# A Minibinder on a Streptomyces Sigma Factor: Reading the Interface

## The site and the starting design

One arginine stands out on this target: a long, positively charged side chain beside a greasy patch, able to meet both acidic and nonpolar partners. The target is an RNA polymerase sigma-70 factor of the ECF subfamily from Streptomyces, and sigma factors guide RNA polymerase to promoters.

Target sequence: MTEVPAPGTAAWFLPAPDRRGHDRTRSRDQDGFEALYTGEMRAVTVFLMNLGASVYEAADAAHEAFLTLLPDKWRELEHPRAWLRTVAYRTYLRQATRLTHPLDSVPDRPGGTCPVDLVLLTEEQTTVLRALGRLSPAEREAMAWKLDGFTHEETARVLGKSPEAVRQAYVRARKRLITLLGLKREAESGE

Starting design, a 63-residue minibinder: MRRLSREEQREHLRRLRRAASTEEARDIAEEYREARARSDPDEPPSPPDEMFLSVLDHVVFDD

Modelled complex:
Amino acid sequence: MTEVPAPGTAAWFLPAPDRRGHDRTRSRDQDGFEALYTGEMRAVTVFLMNLGASVYEAADAAHEAFLTLLPDKWRELEHPRAWLRTVAYRTYLRQATRLTHPLDSVPDRPGGTCPVDLVLLTEEQTTVLRALGRLSPAEREAMAWKLDGFTHEETARVLGKSPEAVRQAYVRARKRLITLLGLKREAESGE
Amino acid sequence: MRRLSREEQREHLRRLRRAASTEEARDIAEEYREARARSDPDEPPSPPDEMFLSVLDHVVFDD
Repeated sequence: MTEVPAPGTAAWFLPAPDRRGHDRTRSRDQDGFEALYTGEMRAVTVFLMNLGASVYEAADAAHEAFLTLLPDKWRELEHPRAWLRTVAYRTYLRQATRLTHPLDSVPDRPGGTCPVDLVLLTEEQTTVLRALGRLSPAEREAMAWKLDGFTHEETARVLGKSPEAVRQAYVRARKRLITLLGLKREAESGE
Repeated sequence: MRRLSREEQREHLRRLRRAASTEEARDIAEEYREARARSDPDEPPSPPDEMFLSVLDHVVFDD
């Protein structure tokens, strides 16, 4: 397993060189990586679905992101949760751009997406996923990071945006989701 | 939390859509959160279930 260079790596993800002390690396390597995998693989998959990925796309990109951490890269990251999501998101976008090319063969199925994804999702889950797909990229990003427990400040650092821009995109995303999902109640309250 | 059945998902979304007030919508979402908390911790929700629930909860609760 070789290190994968992180394109456009923000210094925020990498510690100063003196942070690479190995005070517990030999005795806890297996536990540390396995704990990160067990705790984060599902969450990264969900994060990508909140960004509009199908189940297959999300799982595949999450798995690839974890592979970039082997054998020992995970010990070098100061913010491995954010790193995983950043790598997985970039992987998903790269793959999705190629898959949405007009020259892809279109099967006789509705939607033109992978049939496995359509079979795996309930109609209700599909409704939510499609609503997420109606958001702008900035709105989906702000929502997905917020759903995963990151602050607007942390998200801004990851995305290279101001916290104010992230906050405004989140506010718009939430309002759009309320409308798209039919959850608006302003008529009762006189909105 | 055990896997959500299709009928449970349909009922949850239906109840949220028909809620007469923001307060009622929060009560409905909280019922689901409490039921989820009582489920088996060794059986996590599938990623599609979690996407579905987390989006709806967040929109309702606005944290």

That arginine is the target's R174. In the starting design, the binder's V59 makes a backbone H-bond to it and D62 a salt bridge. Elsewhere, helix 1 of the binder runs past the target's T122, E124 and Q125, and helix 3 covers V46, V128 and L132. Structures and binding outcomes here are all computed, not measured, so read them as predictions rather than experimental findings.

## Where helix 3 meets R174

Is the A19Q, L56Y, V59L variant a stronger or weaker binder than the running best, which for now is the starting design?

Weaker, by a large predicted margin. A19, in the loop after helix 1, only grazes the target's R185, and L56 on helix 3 only grazes L181 and L183. V59 does more, with its backbone H-bond to R174 and packing on L177 and I178. The model cannot place the variant reliably, so no new contacts can be read, and the three mutations cannot be told apart. The starting design stays.

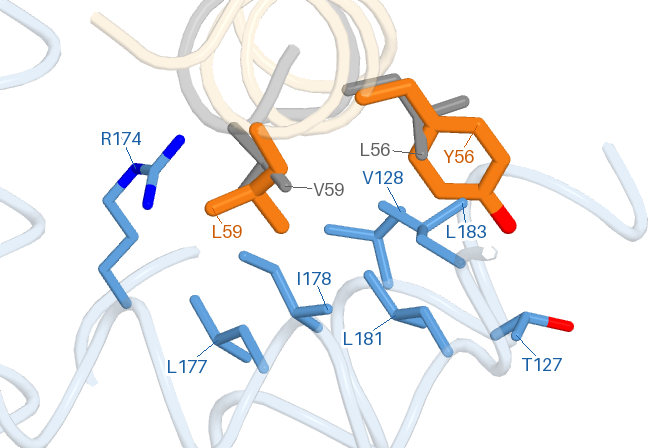
Close-up of V59L and L56Y, old side chains in gray and new ones in orange, with target residues including R174, L177, I178 and L183 in blue. Dashes in these pictures mark polar contacts in a single prediction; the text counts only contacts that most of the models share.

## Helix 1 and the turn after it

Can you tell me, please, whether binding to the target gets worse or better with the H12Y variant?

Better, most likely, according to the model. H12 sits on helix 1 without a steady contact to the target, and Y12 has none either. The contacts therefore don't explain the gain, though as a lone mutation H12Y can take the credit. It is carried forward.

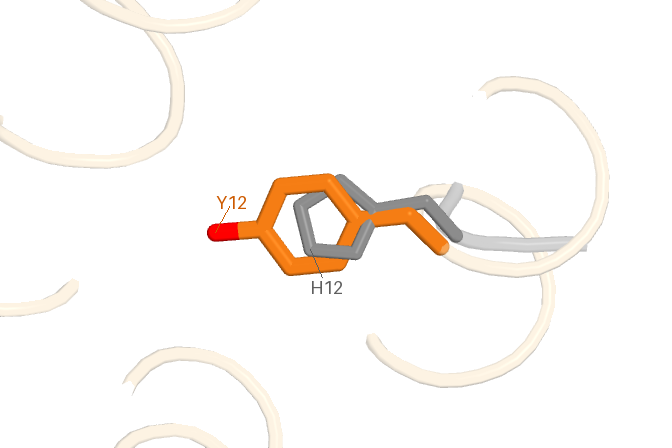
Close-up of H12Y, where no target residue is close enough to be drawn.

Should L16I, A19Y, P48L be considered a gain-of-binding variant?

No, it is predicted to lose binding, and heavily. L16, on helix 1, makes a backbone H-bond to the target's R185. A19 brushes that same arginine, and P48 on helix 3 packs on M49, V55 and L121. The variant has no dependable modelled pose. One possible reason is size: L48 is bulkier than the proline it replaces, but the trio hides which mutation matters. The running best is unchanged.

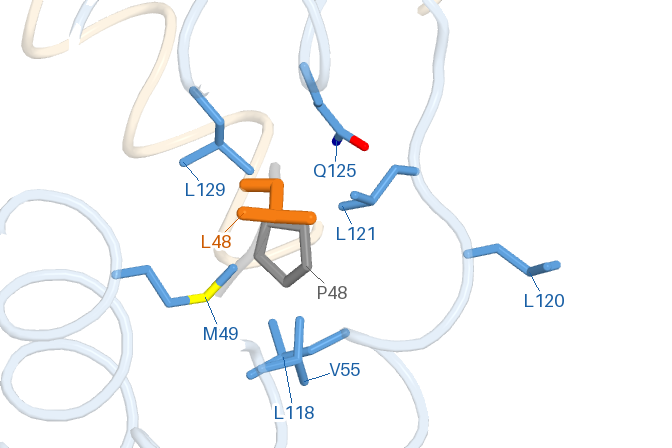
Close-up of P48L, with target residues including M49, V55, L121 and Q125.

I'm tempted to drop L13A, S21V from the panel. Would that mean missing a better binder?

No, drop it; predicted binding declines sharply. L13 on helix 1 lightly touches the target's E124 and L183, while S21 in the following loop lightly touches R185. No trustworthy pose shows what replaces them. Alanine offers less nonpolar surface than leucine, which may contribute, but S21V could matter too. The running best stands.

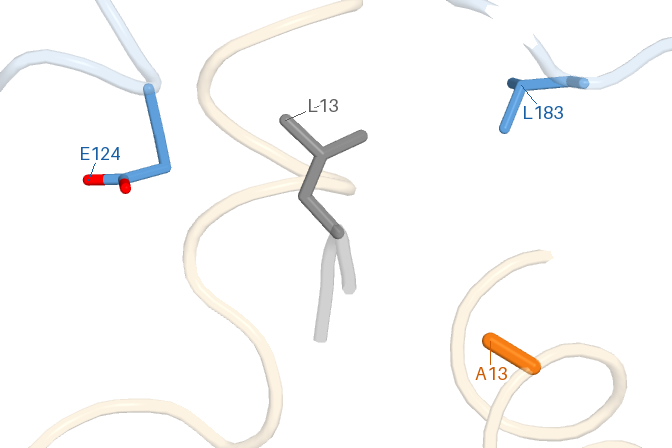
Close-up of L13A, the variant laid onto the earlier design's pose, with target residues E124 and L183.

Is the L16N variant a stronger or weaker binder than the running best?

Weaker, and the predicted drop is large. L16's backbone H-bond to the target's R185 disappears, and N16 packs on L183 instead. This mutation stands alone, so the loss belongs to it. A likely factor is polarity: asparagine's amide is a poorer partner for a leucine than a greasy side chain. L16 is kept.

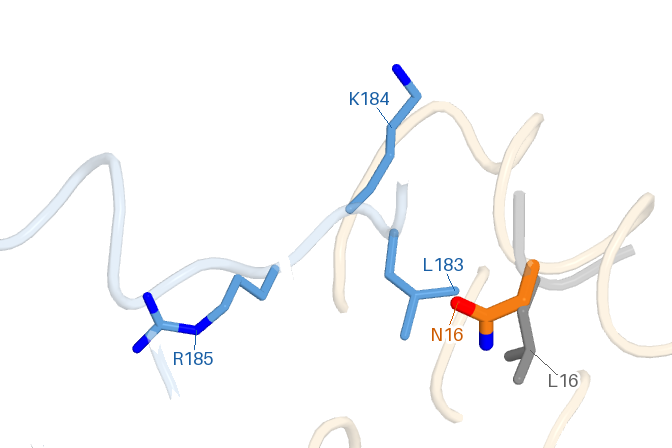
Close-up of L16N, with target residues L183, K184 and R185.

## Around Q125 and the greasy patch

Can you tell me, please, whether binding to the target gets worse or better with the A19E, D49E variant?

Worse, most likely, on the model's account. D49, on helix 3, makes an H-bond to the target's Q125; E49 keeps the negative charge but merely grazes that residue. A19's slight touch on R185 gives way to no steady contact from E19. The weakened link to Q125 may explain part of the drop, but the mutations came as a pair. Neither is adopted.

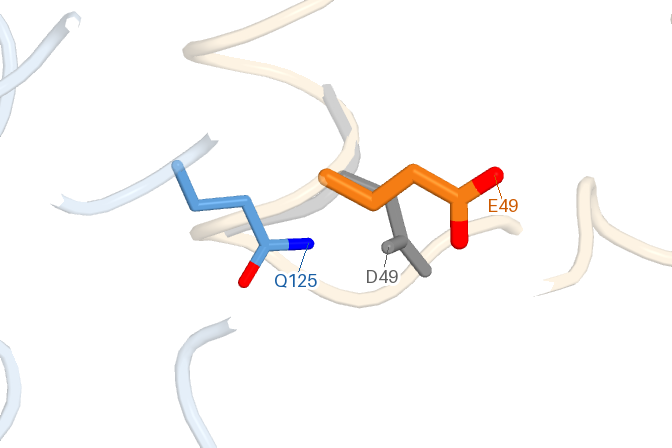
Close-up of D49E, with target residue Q125.

Should L16Q, V59A be considered a gain-of-binding variant?

No, it loses binding, with a large predicted fall. At stake are L16's backbone H-bond to the target's R185, and V59's backbone H-bond to R174 and packing on L177 and I178. The modelled complex is too uncertain to show what remains. Alanine is smaller than valine and has less nonpolar surface for L177 and I178, a plausible cost that L16Q keeps from being isolated. The running best holds.

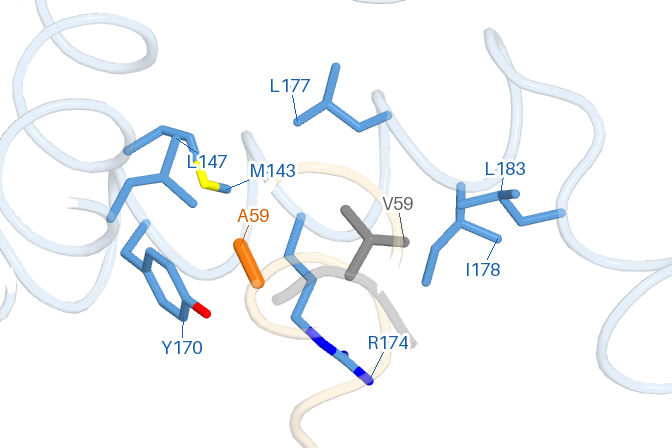
Close-up of V59A, with target residues including R174, L177, I178 and L183.

I'm tempted to drop D49S from the panel. Would that mean missing a better binder?

No, drop it; binding is predicted to fall steeply. D49 holds the target's Q125 by an H-bond, and with S49 the model no longer settles on a pose. The mutation is alone, so the loss is its own. Serine is shorter and uncharged, which probably leaves it a poorer partner for Q125. D49 stays.

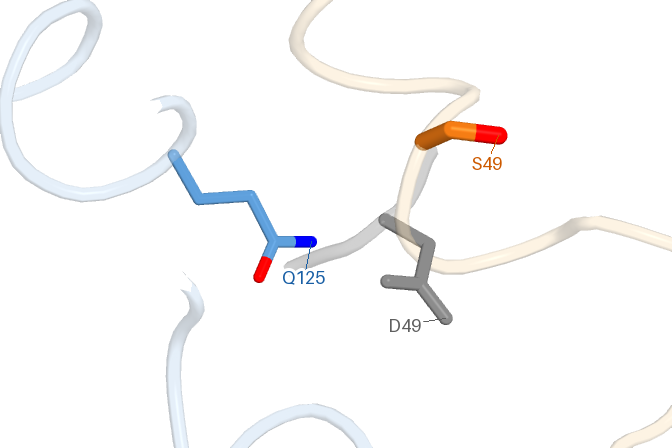
Close-up of D49S, with target residue Q125.

## Charged and aromatic anchors

Is the R10N, R17I variant a stronger or weaker binder than the running best?

Weaker, by a wide predicted margin. Both residues lie on helix 1. R10 packs on the target's E124 and forms a salt bridge with it, and R17's side chain H-bonds to the backbone of L181. No reliable pose survives the change. Isoleucine's side chain cannot form an H-bond, so that link is probably gone, but R10N may cost as much. Both arginines remain.

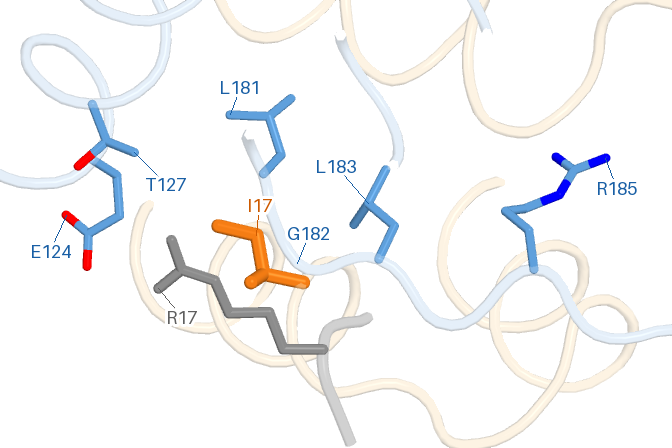
Close-up of R17I, with target residues including E124, L181, L183 and R185.

Can you tell me, please, whether binding to the target gets worse or better with the E50R, F52K variant?

Worse, most likely, and by a lot in the prediction. On helix 3, E50 forms a salt bridge with the target's R42 and packs on V46, while F52 packs on E124, Q125 and V128. The variant's pose is unresolved. R50 would place a positive charge near R42, where repulsion is likely; the share due to F52K is unknown. The running best keeps E50 and F52.

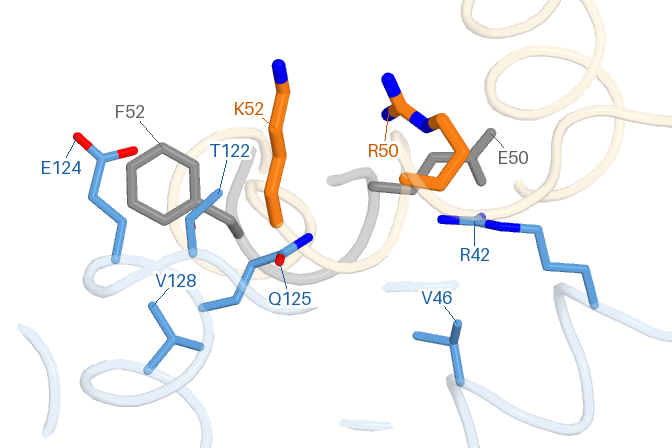
Close-up of F52K and E50R, with target residues including R42, V46, E124 and V128.

Should R10M, R17E, D63E be considered a gain-of-binding variant?

No, it loses binding, and the computed loss is large. R10's salt bridge with the target's E124 and R17's H-bond to the backbone of L181 are both put at risk, while D63, in the C-terminal loop, only skims R174. The model gives no firm pose. Methionine carries no charge, so it cannot replace the salt bridge to E124; that may be one cause among three mutations. Nothing is carried forward.

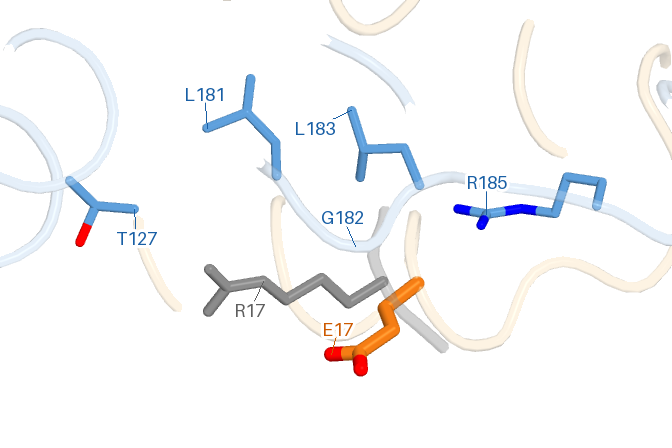
Close-up of R17E, the variant laid onto the earlier design's pose, with target residues including L181, G182, L183 and R185.

## The acidic tail and the start of helix 3

I'm tempted to drop R6I, D62T, D63Q from the panel. Would that mean missing a better binder?

No, drop it; predicted binding declines severely. I6 on helix 1 still packs on the target's T122, as R6 does. In the C-terminal loop, T62 keeps the backbone H-bond to R174 but loses D62's H-bond to Y170 and packing there. Q63, like D63, just skims R174. E50's salt bridge with R42 also vanishes. Removing two negative charges near R174 may hurt, though the trio isn't separated. The running best remains.

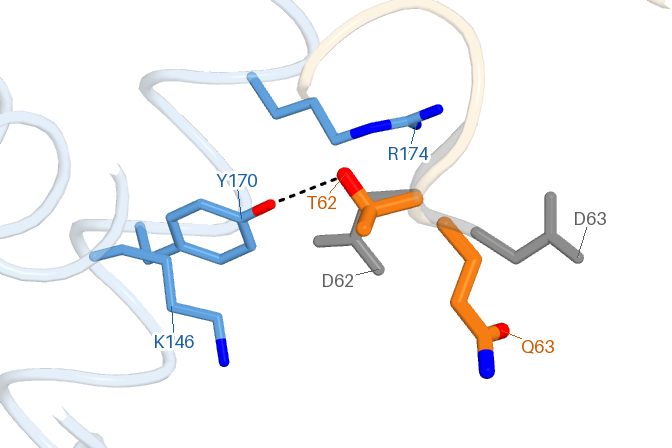
Close-up of D62T and D63Q, with target residues K146, Y170 and R174.

Is the P48A, E50L variant a stronger or weaker binder than the running best?

Stronger, the model predicts. A48 only lightly touches the target's M49, V55, L121 and Q125, where P48 packs on the first three. L50 gives up E50's salt bridge with R42 but packs on both R42 and V46. Leucine's nonpolar side chain plausibly suits V46, but the pair shares the credit. Both mutations are carried forward, joining H12Y.

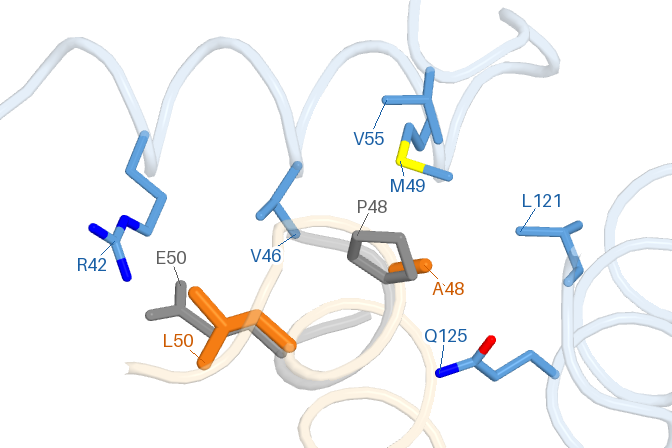
Close-up of P48A and E50L, with target residues including R42, V46, M49 and L121.

## Helix 1 and helix 3 together

Can you tell me, please, whether binding to the target gets worse or better with the E8Q, D49E, V59L variant?

Most likely neither; the prediction is about level. Position 8 on helix 1 has no steady contact before or after. E49 only grazes the target's Q125, where D49 makes an H-bond. L59 keeps the backbone H-bond to R174 and packs on R174, L177 and L183, where V59 packs on L177 and I178. V55 stops packing on L132. Gains and losses may offset each other. None of the three is kept.

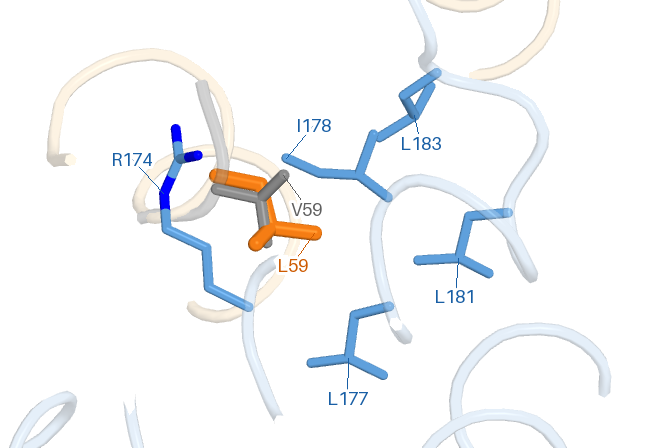
Close-up of V59L, with target residues including R174, L177, I178 and L183.

Should L13D, R17K be considered a gain-of-binding variant?

No, it loses binding, by a large predicted amount. L13 now packs on the target's E124, and R17's side chain H-bonds to the backbone of L181. The new pose is too doubtful to interpret. D13 would bring a negative charge close to E124, so repulsion is a fair guess, but R17K cannot be cleared. The running best is untouched.

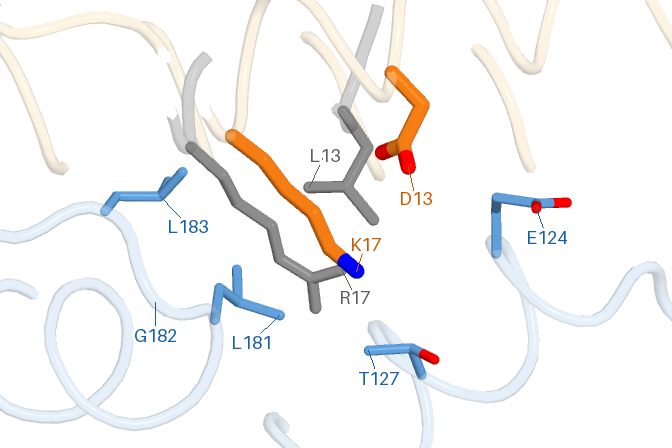
Close-up of R17K and L13D, the variant laid onto the earlier design's pose, with target residues including E124, L181 and L183.

I'm tempted to drop L13F, L50F from the panel. Would that mean missing a better binder?

No, drop it; binding is predicted to suffer badly. F13 still packs on the target's E124, but F50 has no steady contact where L50 packs on R42 and V46. H58 gains a backbone H-bond to R174, while R6 loses T122, Q9 its H-bond to Q125, and M51 its packing on M49. The larger aromatic ring may fit poorly at position 50, though the mutations were paired. Both leucines stay.

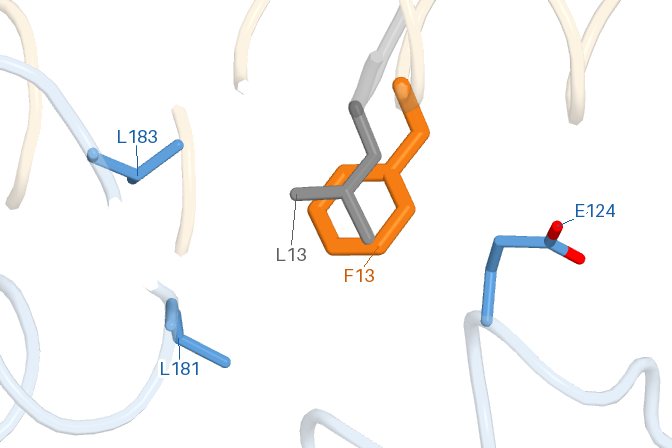
Close-up of L13F, with target residues E124, L181 and L183.

Is the Q9F variant a stronger or weaker binder than the running best?

Weaker, with a large predicted loss. Q9, on helix 1, makes an H-bond to the target's Q125; with F9 the pose can't be trusted. This is a lone mutation, so the loss is its own. Phenylalanine's side chain cannot form that H-bond, the likeliest reason. Q9 is retained.

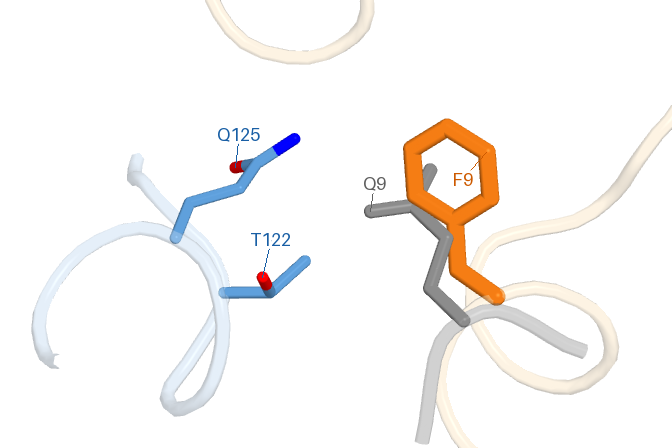
Close-up of Q9F, with target residues T122 and Q125.

Can you tell me, please, whether binding to the target gets worse or better with the P41S, L53Y, V59L variant?

Better, most likely, in the model's view. Position 41, in the loop before helix 3, and position 53, on that helix, lack steady contacts before and after. L59 again holds R174 through its backbone and packs on R174, L177 and L183, losing I178; V55 again loses L132. Leucine's larger nonpolar side chain may help, but the contacts don't settle how the credit divides. All three mutations are carried forward.

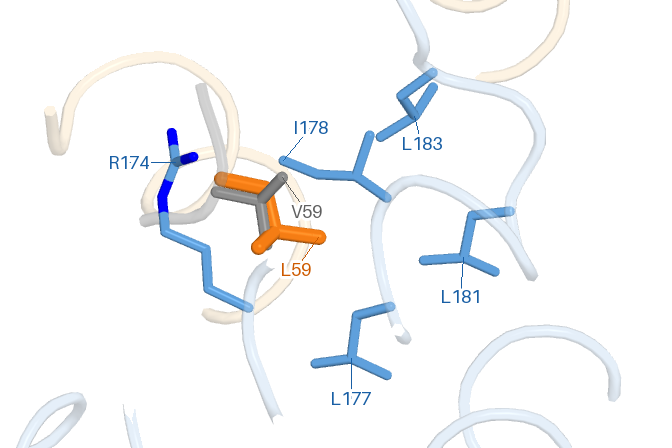
Close-up of V59L, with target residues including R174, L177, I178 and L183.

## The best design

The overall best combines H12Y, P41S, P48A, E50L, L53Y and V59L, and is predicted to bind far better than the start.

Final design: MRRLSREEQREYLRRLRRAASTEEARDIAEEYREARARSDSDEPPSPADLMFYSVLDHLVFDD

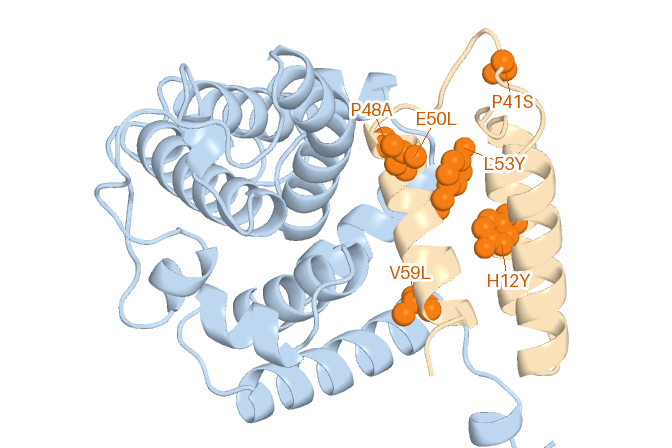
The whole final complex, target in pale blue and binder in pale orange, with the side chains that differ from the start as orange spheres.

## What this target wants from a binder

On helix 1, the predictions favor a polar glutamine at position 9 to meet the target's Q125, and leucine at 16. Q9F and L16N each fail alone. They also favor arginine at 10, near E124, and at 17, reaching the backbone of L181; every replacement tried there lost, but always in company. Leucine is the safest choice at 13, with the same caveat. Tyrosine at 12 helps by itself, for reasons the contacts don't show.

On helix 3, aspartate at 49 is favored for Q125. Serine alone is costly, while glutamate was tried only in groups, one worse and one level. Position 50 appears to want leucine against V46, not arginine or phenylalanine, and 48 seems to accept a small alanine. F52 covers E124, Q125 and V128, and its one replacement, lysine, lost alongside E50R. M51, V55 and H58 add contacts but were never varied.

Around R174, a nonpolar side chain at 59 is favored: leucine was in winning, level and losing groups, alanine only in a losing one. An aspartate at 62 holds Y170 and R174, and is best left in place. Above all, the predictions advise against putting like charges near R42 or E124, and against trading away the polar partners of Q125.